Designing a nanobody against an Acetobacteraceae response regulator

The binder covers a patch of helices and neighbouring loops on its target, a response regulator from Acetobacteraceae. This surface mixes arginines and acidic side chains with nonpolar spots made of valine, alanine, leucine and proline.

Target sequence: MDNRVLAGRVVLVADDEPMILEILAEHCASLDMTVFEAGDGVQALRLVEARPEIEIVVTDVRMPGLDGPSLVERASSIRPDLKVIFVTGYTTYRSSVWPILRKPFDLDQLETALCRALTEAGSTQE

Starting nanobody: QVQLVESGGGLVQAGGSLRLSCVVSGSIFSINDAGWYRQAPGKQRELVAAILSDGSTEYVDSVKGRFTISKDNAKKTVYLQMNSLKPEDTADYFCNLYDYDNGGDDVWGQGTQVTVSS

Backbone model:
């Protein structure tokens, strides 16, 4: 795939499991994205508020304290243009608004989800 | 410079209570975004409770109903009331504040030890 669409784009990855967070961050970095990392929903929300360059949030659904859906609700209120991808191991979790990437996934699935989110939202083409 | 000093830790029996205090000093207008984290030996630092920028509070499930975060802007102090303490609550407790004025940065205290004996 053509990863020029993602190069230089800014992503926040949020997951309370350090190994998963590292894997997500490494995958996004391999696509030449600028990556911010948060180990919980509170840290993620702080970054959304502090870093206007963040374009998309890739977040786990379950996190202690402020969970993924609650994070996204608050973050979207602050930044209505912010894009979101949920990541989950739960086969039954659904969102009518935001795409879901189900675990396990590979780099191609993540890249496809990121490209779709960043090129389709707010776009008048396609 | 913003500095955070925690106090109120100590040794307590299981089922007991402690109140932690975090005094904020330096050039800060008000406390709008604060938290408590803890770190047990050999474990990573984890969130316990937070006051978000909109004033709402969040707690991890393991402490819900037992711990209460609060603030007093006049005293520039953040509190953590800890009730029904369990041995698994034993940790160093760290006050945290997010300083949005300097491009967004975490400010941490040095911690206060809480030991809960069975």
């Amino acid at each position: 795939m053509d990863n020029r669409v993602l190069a230089g784009r800014v992503v926040l990855v949020a997951d309370d499991e350090p190994m998963i967070l590292e894997i997500l961050a490494e995958h996004c970095a391999s696509l030449d994205m600028t990556v911010f990392e948060a180990g919980d929903g509170v840290q993620a929300l702080r970054l959304v508020e502090a870093r206007p360059e963040i374009e998309i949030v890739v977040t786990d659904v379950r996190m202690p304290g402020l969970d993924g859906p609650s994070l996204v609700e608050r973050a979207s209120s602050i930044r209505p243009d912010l894009k979101v991808i949920f990541v989950t191991g739960y086969t039954t979790y659904r969102s009518s608004v935001w795409p879901i990437l189900r675990k396990p996934f590979d780099l191609d699935q993540l890249e496809t989800a990121l490209c779709r989110a960043l090129t389709e939202a707010g776009s008048t083409q396609e | 410079q913003v500095q955070l000093v925690e106090s109120g830790g100590g040794l307590v029996q299981a089922g007991g209570s402690l109140r932690l205090s975090c005094v904020v000093s330096g050039s800060i207008f008000s406390i709008n975004d604060a938290g408590w984290y803890r770190q047990a030996p050999g474990k990573q630092r984890e969130l316990v409770a937070a006051i978000l920028s909109d004033g709402s509070t969040e707690y991890v499930d393991s402490v819900k109903g037992r711990f209460t975060i609060s603030k007093d802007n006049a005293k520039k102090t953040v509190y953590l009331q800890m009730n029904s303490l369990k041995p698994e609550d034993t940790a160093d407790y760290f006050c945290n504040l997010y300083d949005y004025d300097n491009g967004g940065d975490d400010v941490w205290g040095q911690g206060t030890q809480v030991t809960v004996s069975s």

All structures and binding outcomes here are computed predictions, with no experiment behind them. Residues are numbered sequentially along each chain, without an antibody numbering scheme. Every change is made in the binder, on the best design so far.

At the start, the binder's Asp33, Asn96, Tyr98 and Asp106 surround target Arg46, while its Leu52, Asp54, Ser56 and Glu58, all in CDR2, meet target Arg74. Framework residues reach target Pro18, Asp40 and Pro64.

1. Does Tyr98Ile disrupt the binder's association with the target? Result: Yes, predicted association is severely disrupted. Tyr98, in CDR3, lies against target Arg46 and Ala50, and with isoleucine the binder cannot be placed reliably. A short, branched side chain probably cannot replace the broad face that a ring offers an arginine. Tyr98 stays.

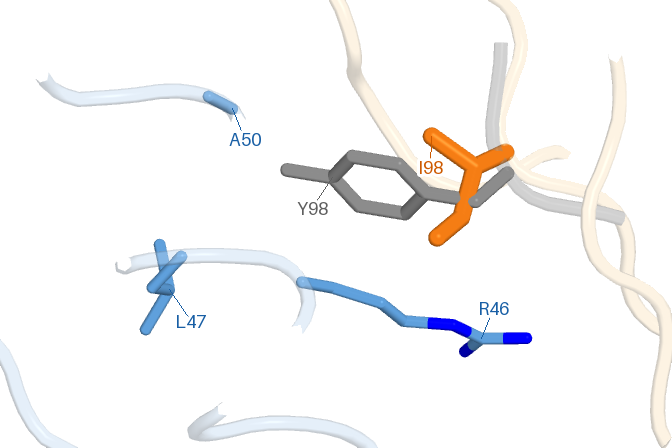
Tyr98Ile laid onto the earlier pose, with the old side chain gray, the new one orange, and target Arg46, Leu47 and Ala50 blue. Throughout, dashed lines are the polar contacts of just the one model drawn; the text follows the consensus of the predictions, so the two can differ.

2. Would the Tyr59Asp/Tyr100His variant outcompete the best design so far for the target? Result: No, it is predicted to lose. In CDR3, Tyr100 hydrogen-bonds to target Glu49 and rests against both Glu49 and Ala50; histidine keeps only the packing with Glu49. Position 59 in CDR2 just grazes target Gly65 either way, and binder Asp33 gains a backbone hydrogen bond to target Arg46. The smaller ring may cover the helix less well, but either change could be responsible, and neither is kept.

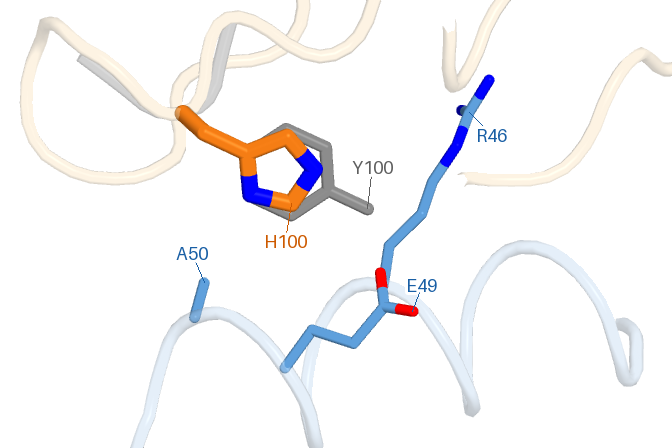
Tyr100His with target Arg46, Glu49 and Ala50.

3. Does Tyr98Leu make this a weaker binder of the target? Result: Yes, it is predicted to be much weaker. Once more the ring that lay against target Arg46 and Ala50 is gone, and no dependable pose emerges. Leucine branches differently from isoleucine yet fails too, suggesting that hydrophobicity alone is not enough here. Tyr98 is retained.

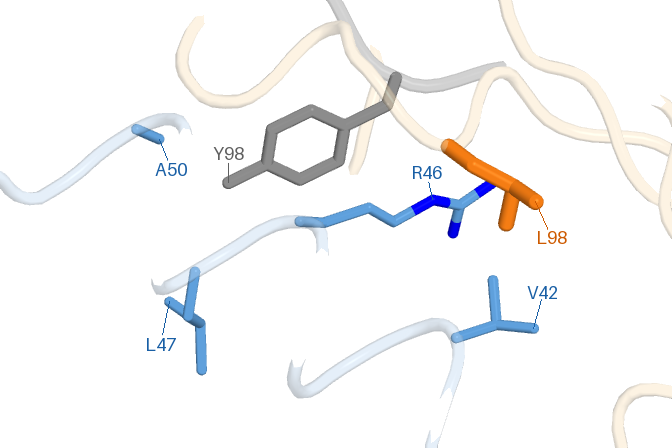
Tyr98Leu laid onto the earlier pose, with target Val42, Arg46, Leu47 and Ala50.

4. With Phe29Ser/Asp33Asn, is binding to the target tightened or loosened? Result: Tightened, according to the prediction, and both CDR1 changes are carried forward. Position 29 makes no lasting target contact before or after. Position 33 trades packing and a salt bridge with target Arg46 for a backbone hydrogen bond to the same residue. With binder Asp106 already paired to that arginine, another negative charge may be dispensable. The contacts do not clearly explain the gain, however, and neither change can be credited alone.

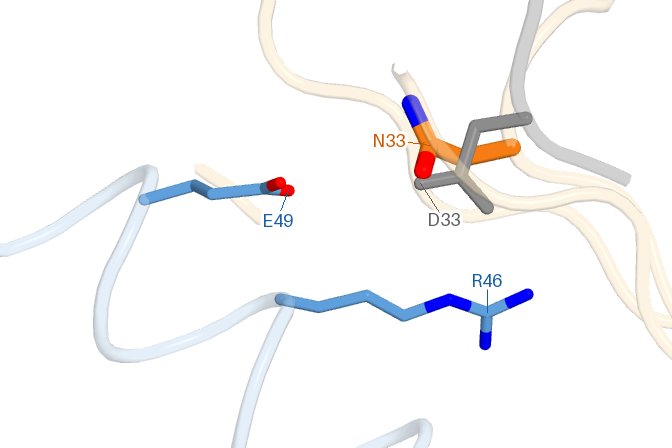
Asp33Asn with target Arg46 and Glu49.

5. Does Asp106Asn leave binding unchanged? Result: No, predicted binding drops sharply. Asp106 in CDR3 forms a salt bridge with target Arg46. Asparagine is nearly the same shape but neutral, and the variant finds no convincing placement. With position 33 already neutral, this design may depend on the remaining charge beside the arginine. The change is dropped.

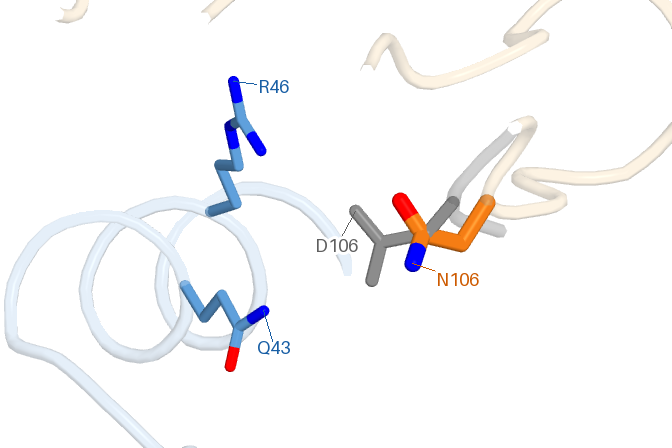
Asp106Asn laid onto the earlier pose, with target Gln43 and Arg46.

6. Compare the Asp106Gln variant with the best design so far: which binds the target more tightly? Result: The best design so far does, by a wide predicted margin. Glutamine also removes the charge that pairs with target Arg46, and the binder's position again becomes uncertain. A longer reach apparently does not let an amide compensate in this setting, so Asp106 stays.

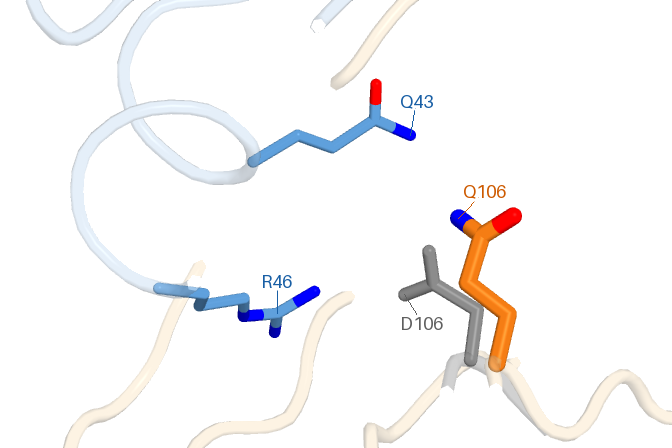
Asp106Gln laid onto the earlier pose, with target Gln43 and Arg46.

7. Does Ser56Arg disrupt the binder's association with the target? Result: Yes, modelled association weakens. Ser56 in CDR2 hydrogen-bonds to target Arg74, whereas the new arginine only brushes target Ser77. The binder shifts: its Asn33 gains hydrogen bonding and packing with target Arg46, but its Tyr37, Gln44 and Ala50 lose hold of target Asp40, Pro18 and Val42, respectively. A long, positive side chain beside Arg74 plausibly pushes the binder out of place. Ser56 remains.

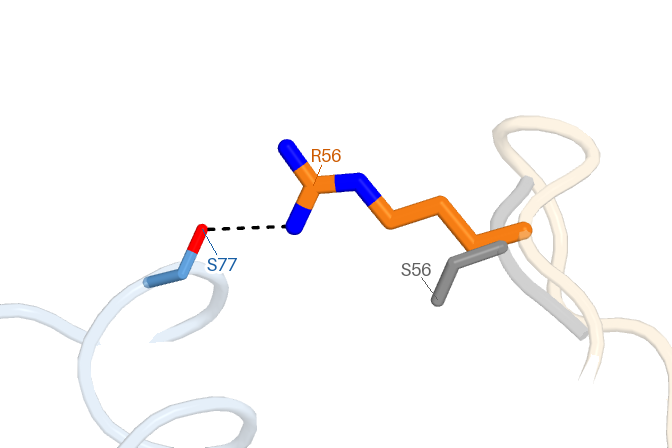
Ser56Arg with target Ser77, the old binder laid onto the new pose.

8. Would the Asp54Glu/Gly103Ile variant outcompete the best design so far? Result: No, it is expected to lose heavily. Asp54 in CDR2 makes a salt bridge with target Arg74, and Gly103 in CDR3 makes a backbone hydrogen bond to target Arg51. The variant has no trustworthy pose to compare. Glutamate may carry the charge too far out, or isoleucine may restrict a loop shape that glycine allows. The effects cannot be separated, and both changes are discarded.

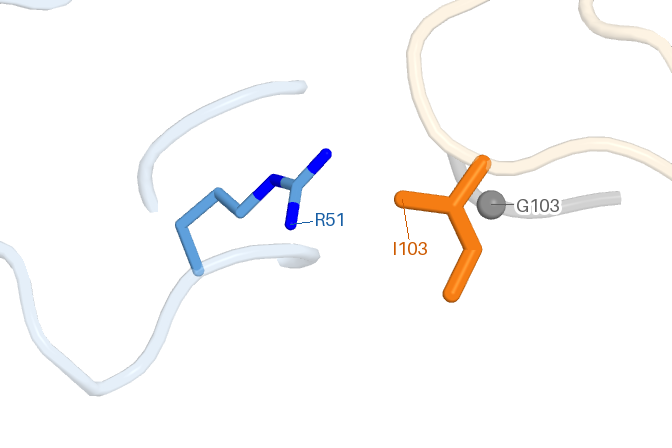
Gly103Ile laid onto the earlier pose, with target Arg51.

9. Is the Asp54Tyr/Asn96Ser variant a weaker binder of the target? Result: Yes, far weaker in the prediction, with no reliable bound arrangement. Tyrosine cannot reproduce the salt bridge from Asp54 to target Arg74, and serine may be too short to keep the hydrogen bond from Asn96, in CDR3, to target Arg46. Partners of both arginines change at once, so the blame cannot be apportioned. Neither change is adopted.

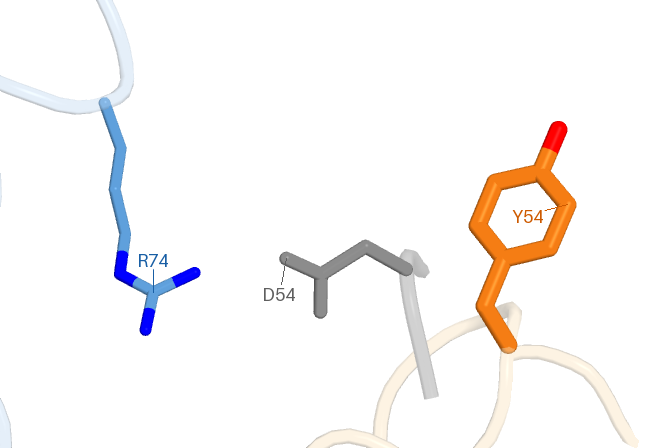
Asp54Tyr laid onto the earlier pose, with target Arg74.

10. With Ser53Gly/Tyr59Phe, is binding tightened or loosened? Result: Loosened, as modelled. Ser53 in CDR2 hydrogen-bonds to target Glu49, and glycine, lacking the hydroxyl, makes no steady contact. Position 59 still only skims target Gly65. The lost hydrogen bond is the likelier cause, though it is not tested alone. Both changes are set aside.

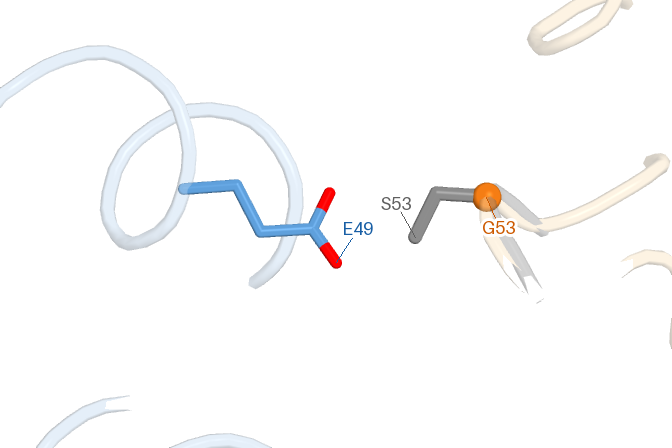
Ser53Gly with target Glu49.

11. Does Tyr100Phe leave binding unchanged? Result: No, predicted binding goes up, and the change is kept. Removing the hydroxyl costs the hydrogen bond to target Glu49, but the ring still lies against target Glu49 and Ala50, and binder Asn33 gains a hydrogen bond to target Arg46. Ring packing seems to matter more here than the polar contact, which also fits the poorer showing of the histidine variant, where contact with Ala50 is lost.

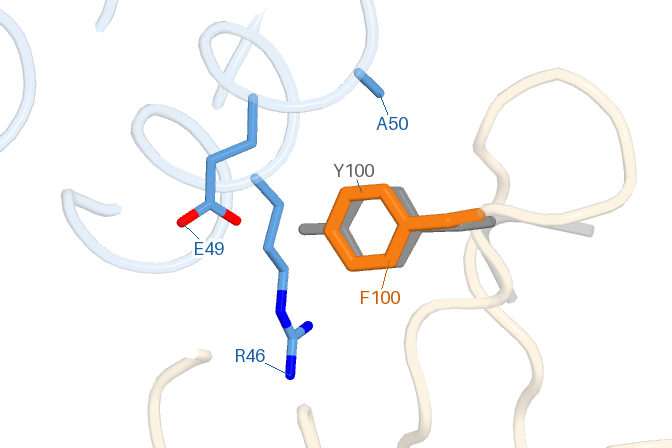
Tyr100Phe with target Arg46, Glu49 and Ala50.

12. Compare the Ala34Phe/Gly103Ala variant with the best design so far: which binds more tightly? Result: The best design so far is predicted to, and it stands. Position 34 in CDR1 hardly reaches target Arg46 with either side chain. Ala103 preserves the backbone hydrogen bond to target Arg51, and binder Asn33 even adds a hydrogen bond to target Glu49. These contacts do not explain the decline; crowding by phenylalanine or strain from replacing glycine is possible.

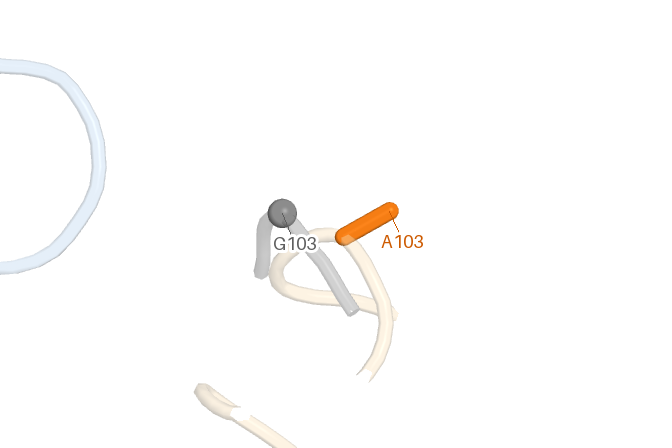
Gly103Ala, with no target residue near enough to draw.

13. Does Asp106Asn, now made alongside Phe100, disrupt association with the target? Result: Yes, predicted association suffers greatly. The salt bridge to target Arg46 disappears, and Asn106 finds no steady partner. The binder shifts, so that its Tyr37 leaves target Asp40 and its Gln44 leaves target Pro18. Position 106 thus appears to help hold the whole binder in register. The change is not taken up.

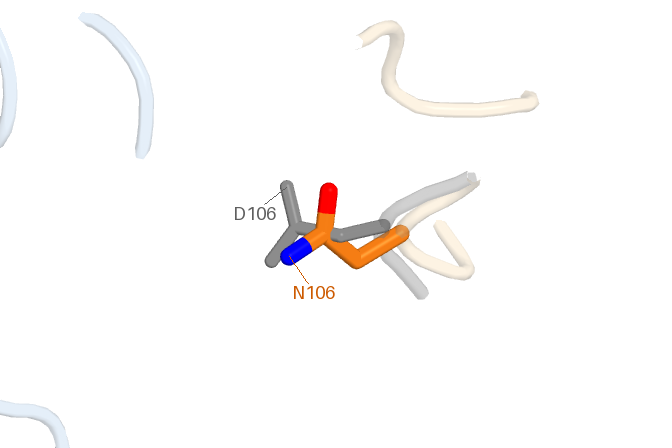
Asp106Asn, the old binder laid onto the new pose, with no target residue near enough to draw.

14. Would the Ala34Val/Asp106Asn variant outcompete the best design so far? Result: Yes, it is predicted to, and both changes are carried forward. In place of the salt bridge, Asn106 now hydrogen-bonds to target Gln43 and Arg46, while binder Asn33 loses its backbone hydrogen bond to Arg46. Only Val34 distinguishes this variant from the previous one, so valine is what makes the asparagine workable. Yet it has only the same marginal contact with target Arg46 as alanine. It may act within the binder, adjusting the packing so that the amide meets its partners. Its effect alongside Asp106 is untested.

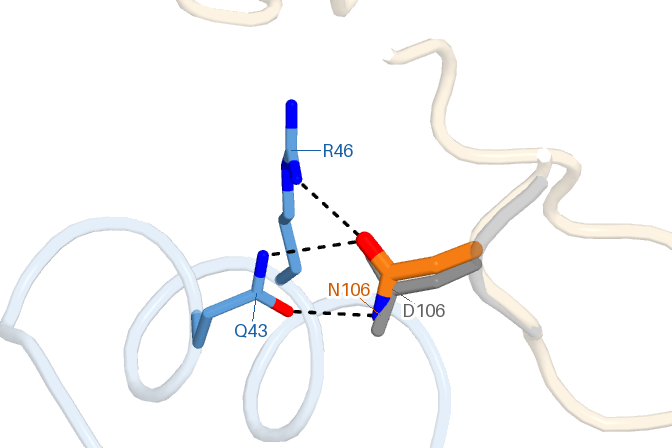
Asp106Asn with target Gln43 and Arg46.

15. Does Ala50Met/Gly104His make this a weaker binder? Result: Yes, it is computed to be weaker. Binder Ala50 in CDR2 sits against target Val42, and methionine extends that contact to target Arg46. In CDR3, His104 leans on target Ala50, which glycine scarcely reaches. Binder Asn33 gains hydrogen bonds to target Arg46 and Glu49, but binder Gly103 loses its backbone bond to target Arg51. The added bulk may distort CDR3 or crowd Arg46, outweighing the new contacts. Neither change is kept.

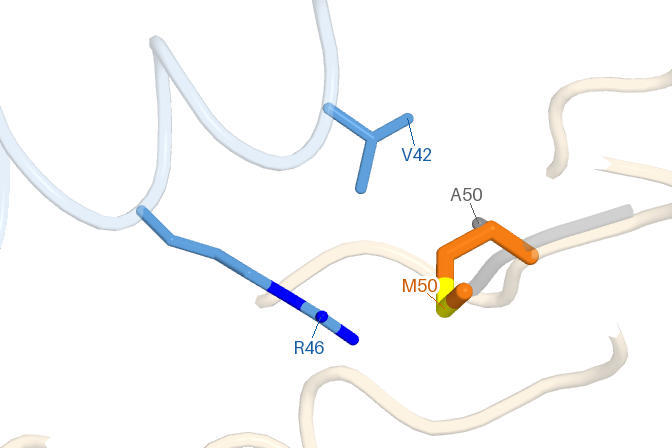
Ala50Met with target Val42 and Arg46.

16. With Leu52Lys/Asn106Phe, is binding tightened or loosened? Result: Greatly loosened in the prediction, which yields no settled pose. Leu52 in CDR2 nestles against target Val42 and Arg74, where lysine would bring like charges together. Phenylalanine cannot supply the hydrogen bonds from Asn106 to target Gln43 and Arg46. Either could account for the loss, and both are rejected.

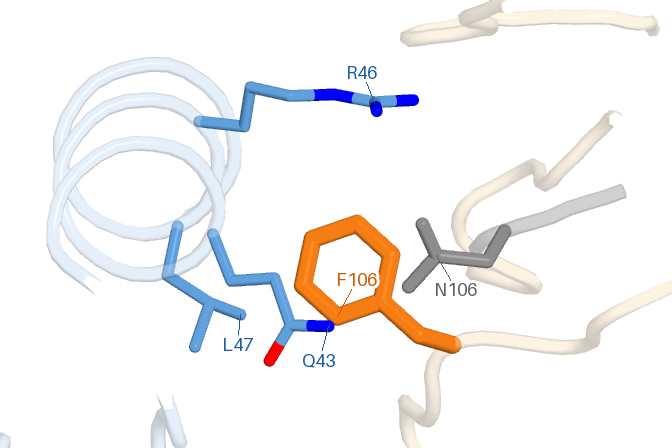
Asn106Phe laid onto the earlier pose, with target Gln43, Arg46 and Leu47.

The best design overall comes from trial 14 and carries Phe29Ser/Asp33Asn/Ala34Val/Tyr100Phe/Asp106Asn. Its interface is modelled with confidence, and it is predicted to bind far better than the starting nanobody.

Final sequence: QVQLVESGGGLVQAGGSLRLSCVVSGSISSINNVGWYRQAPGKQRELVAAILSDGSTEYVDSVKGRFTISKDNAKKTVYLQMNSLKPEDTADYFCNLYDFDNGGDNVWGQGTQVTVSS

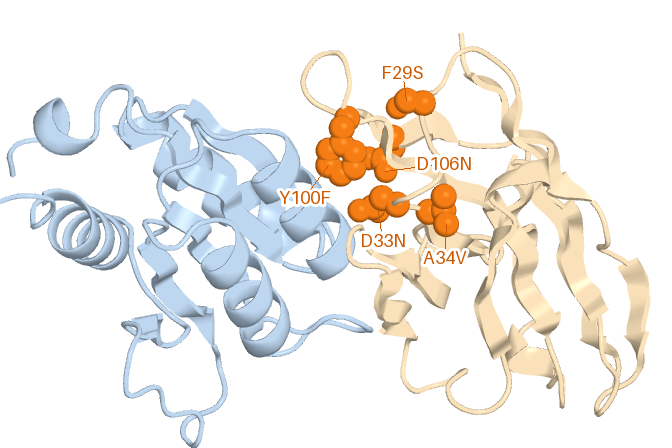
The whole final complex, with the target pale blue, the binder pale orange, and side chains that differ from the start as orange spheres.

Around target Arg46, the predictions favor hydrogen-bonding partners and an aromatic ring: binder Asn33, Asn96, Asn106 and Tyr98. Position 106 works as aspartate, or as asparagine when Val34 accompanies it, so a change that fails alone can succeed in company. Along target Glu49 and Ala50, they favor the nonpolar ring of binder Phe100, with Ser53 supplying the hydrogen bond to Glu49 and Gly103 holding nearby target Arg51.

At target Arg74, the favored design keeps acidic Asp54 and Glu58, small polar Ser56 and nonpolar Leu52. Its framework residues Tyr37, Gln44, Leu47 and Val60 extend the interface, although they, like Glu58, are never varied.

The predictions disfavor aliphatic replacements for Tyr98, positive charge beside target Arg74, and a neutral residue at 106 without Val34. Larger side chains at binder positions 50, 54, 103 and 104, and phenylalanine at 34, also appear only in poorer variants, but each comes paired with another change, so the case against any one of them is less certain.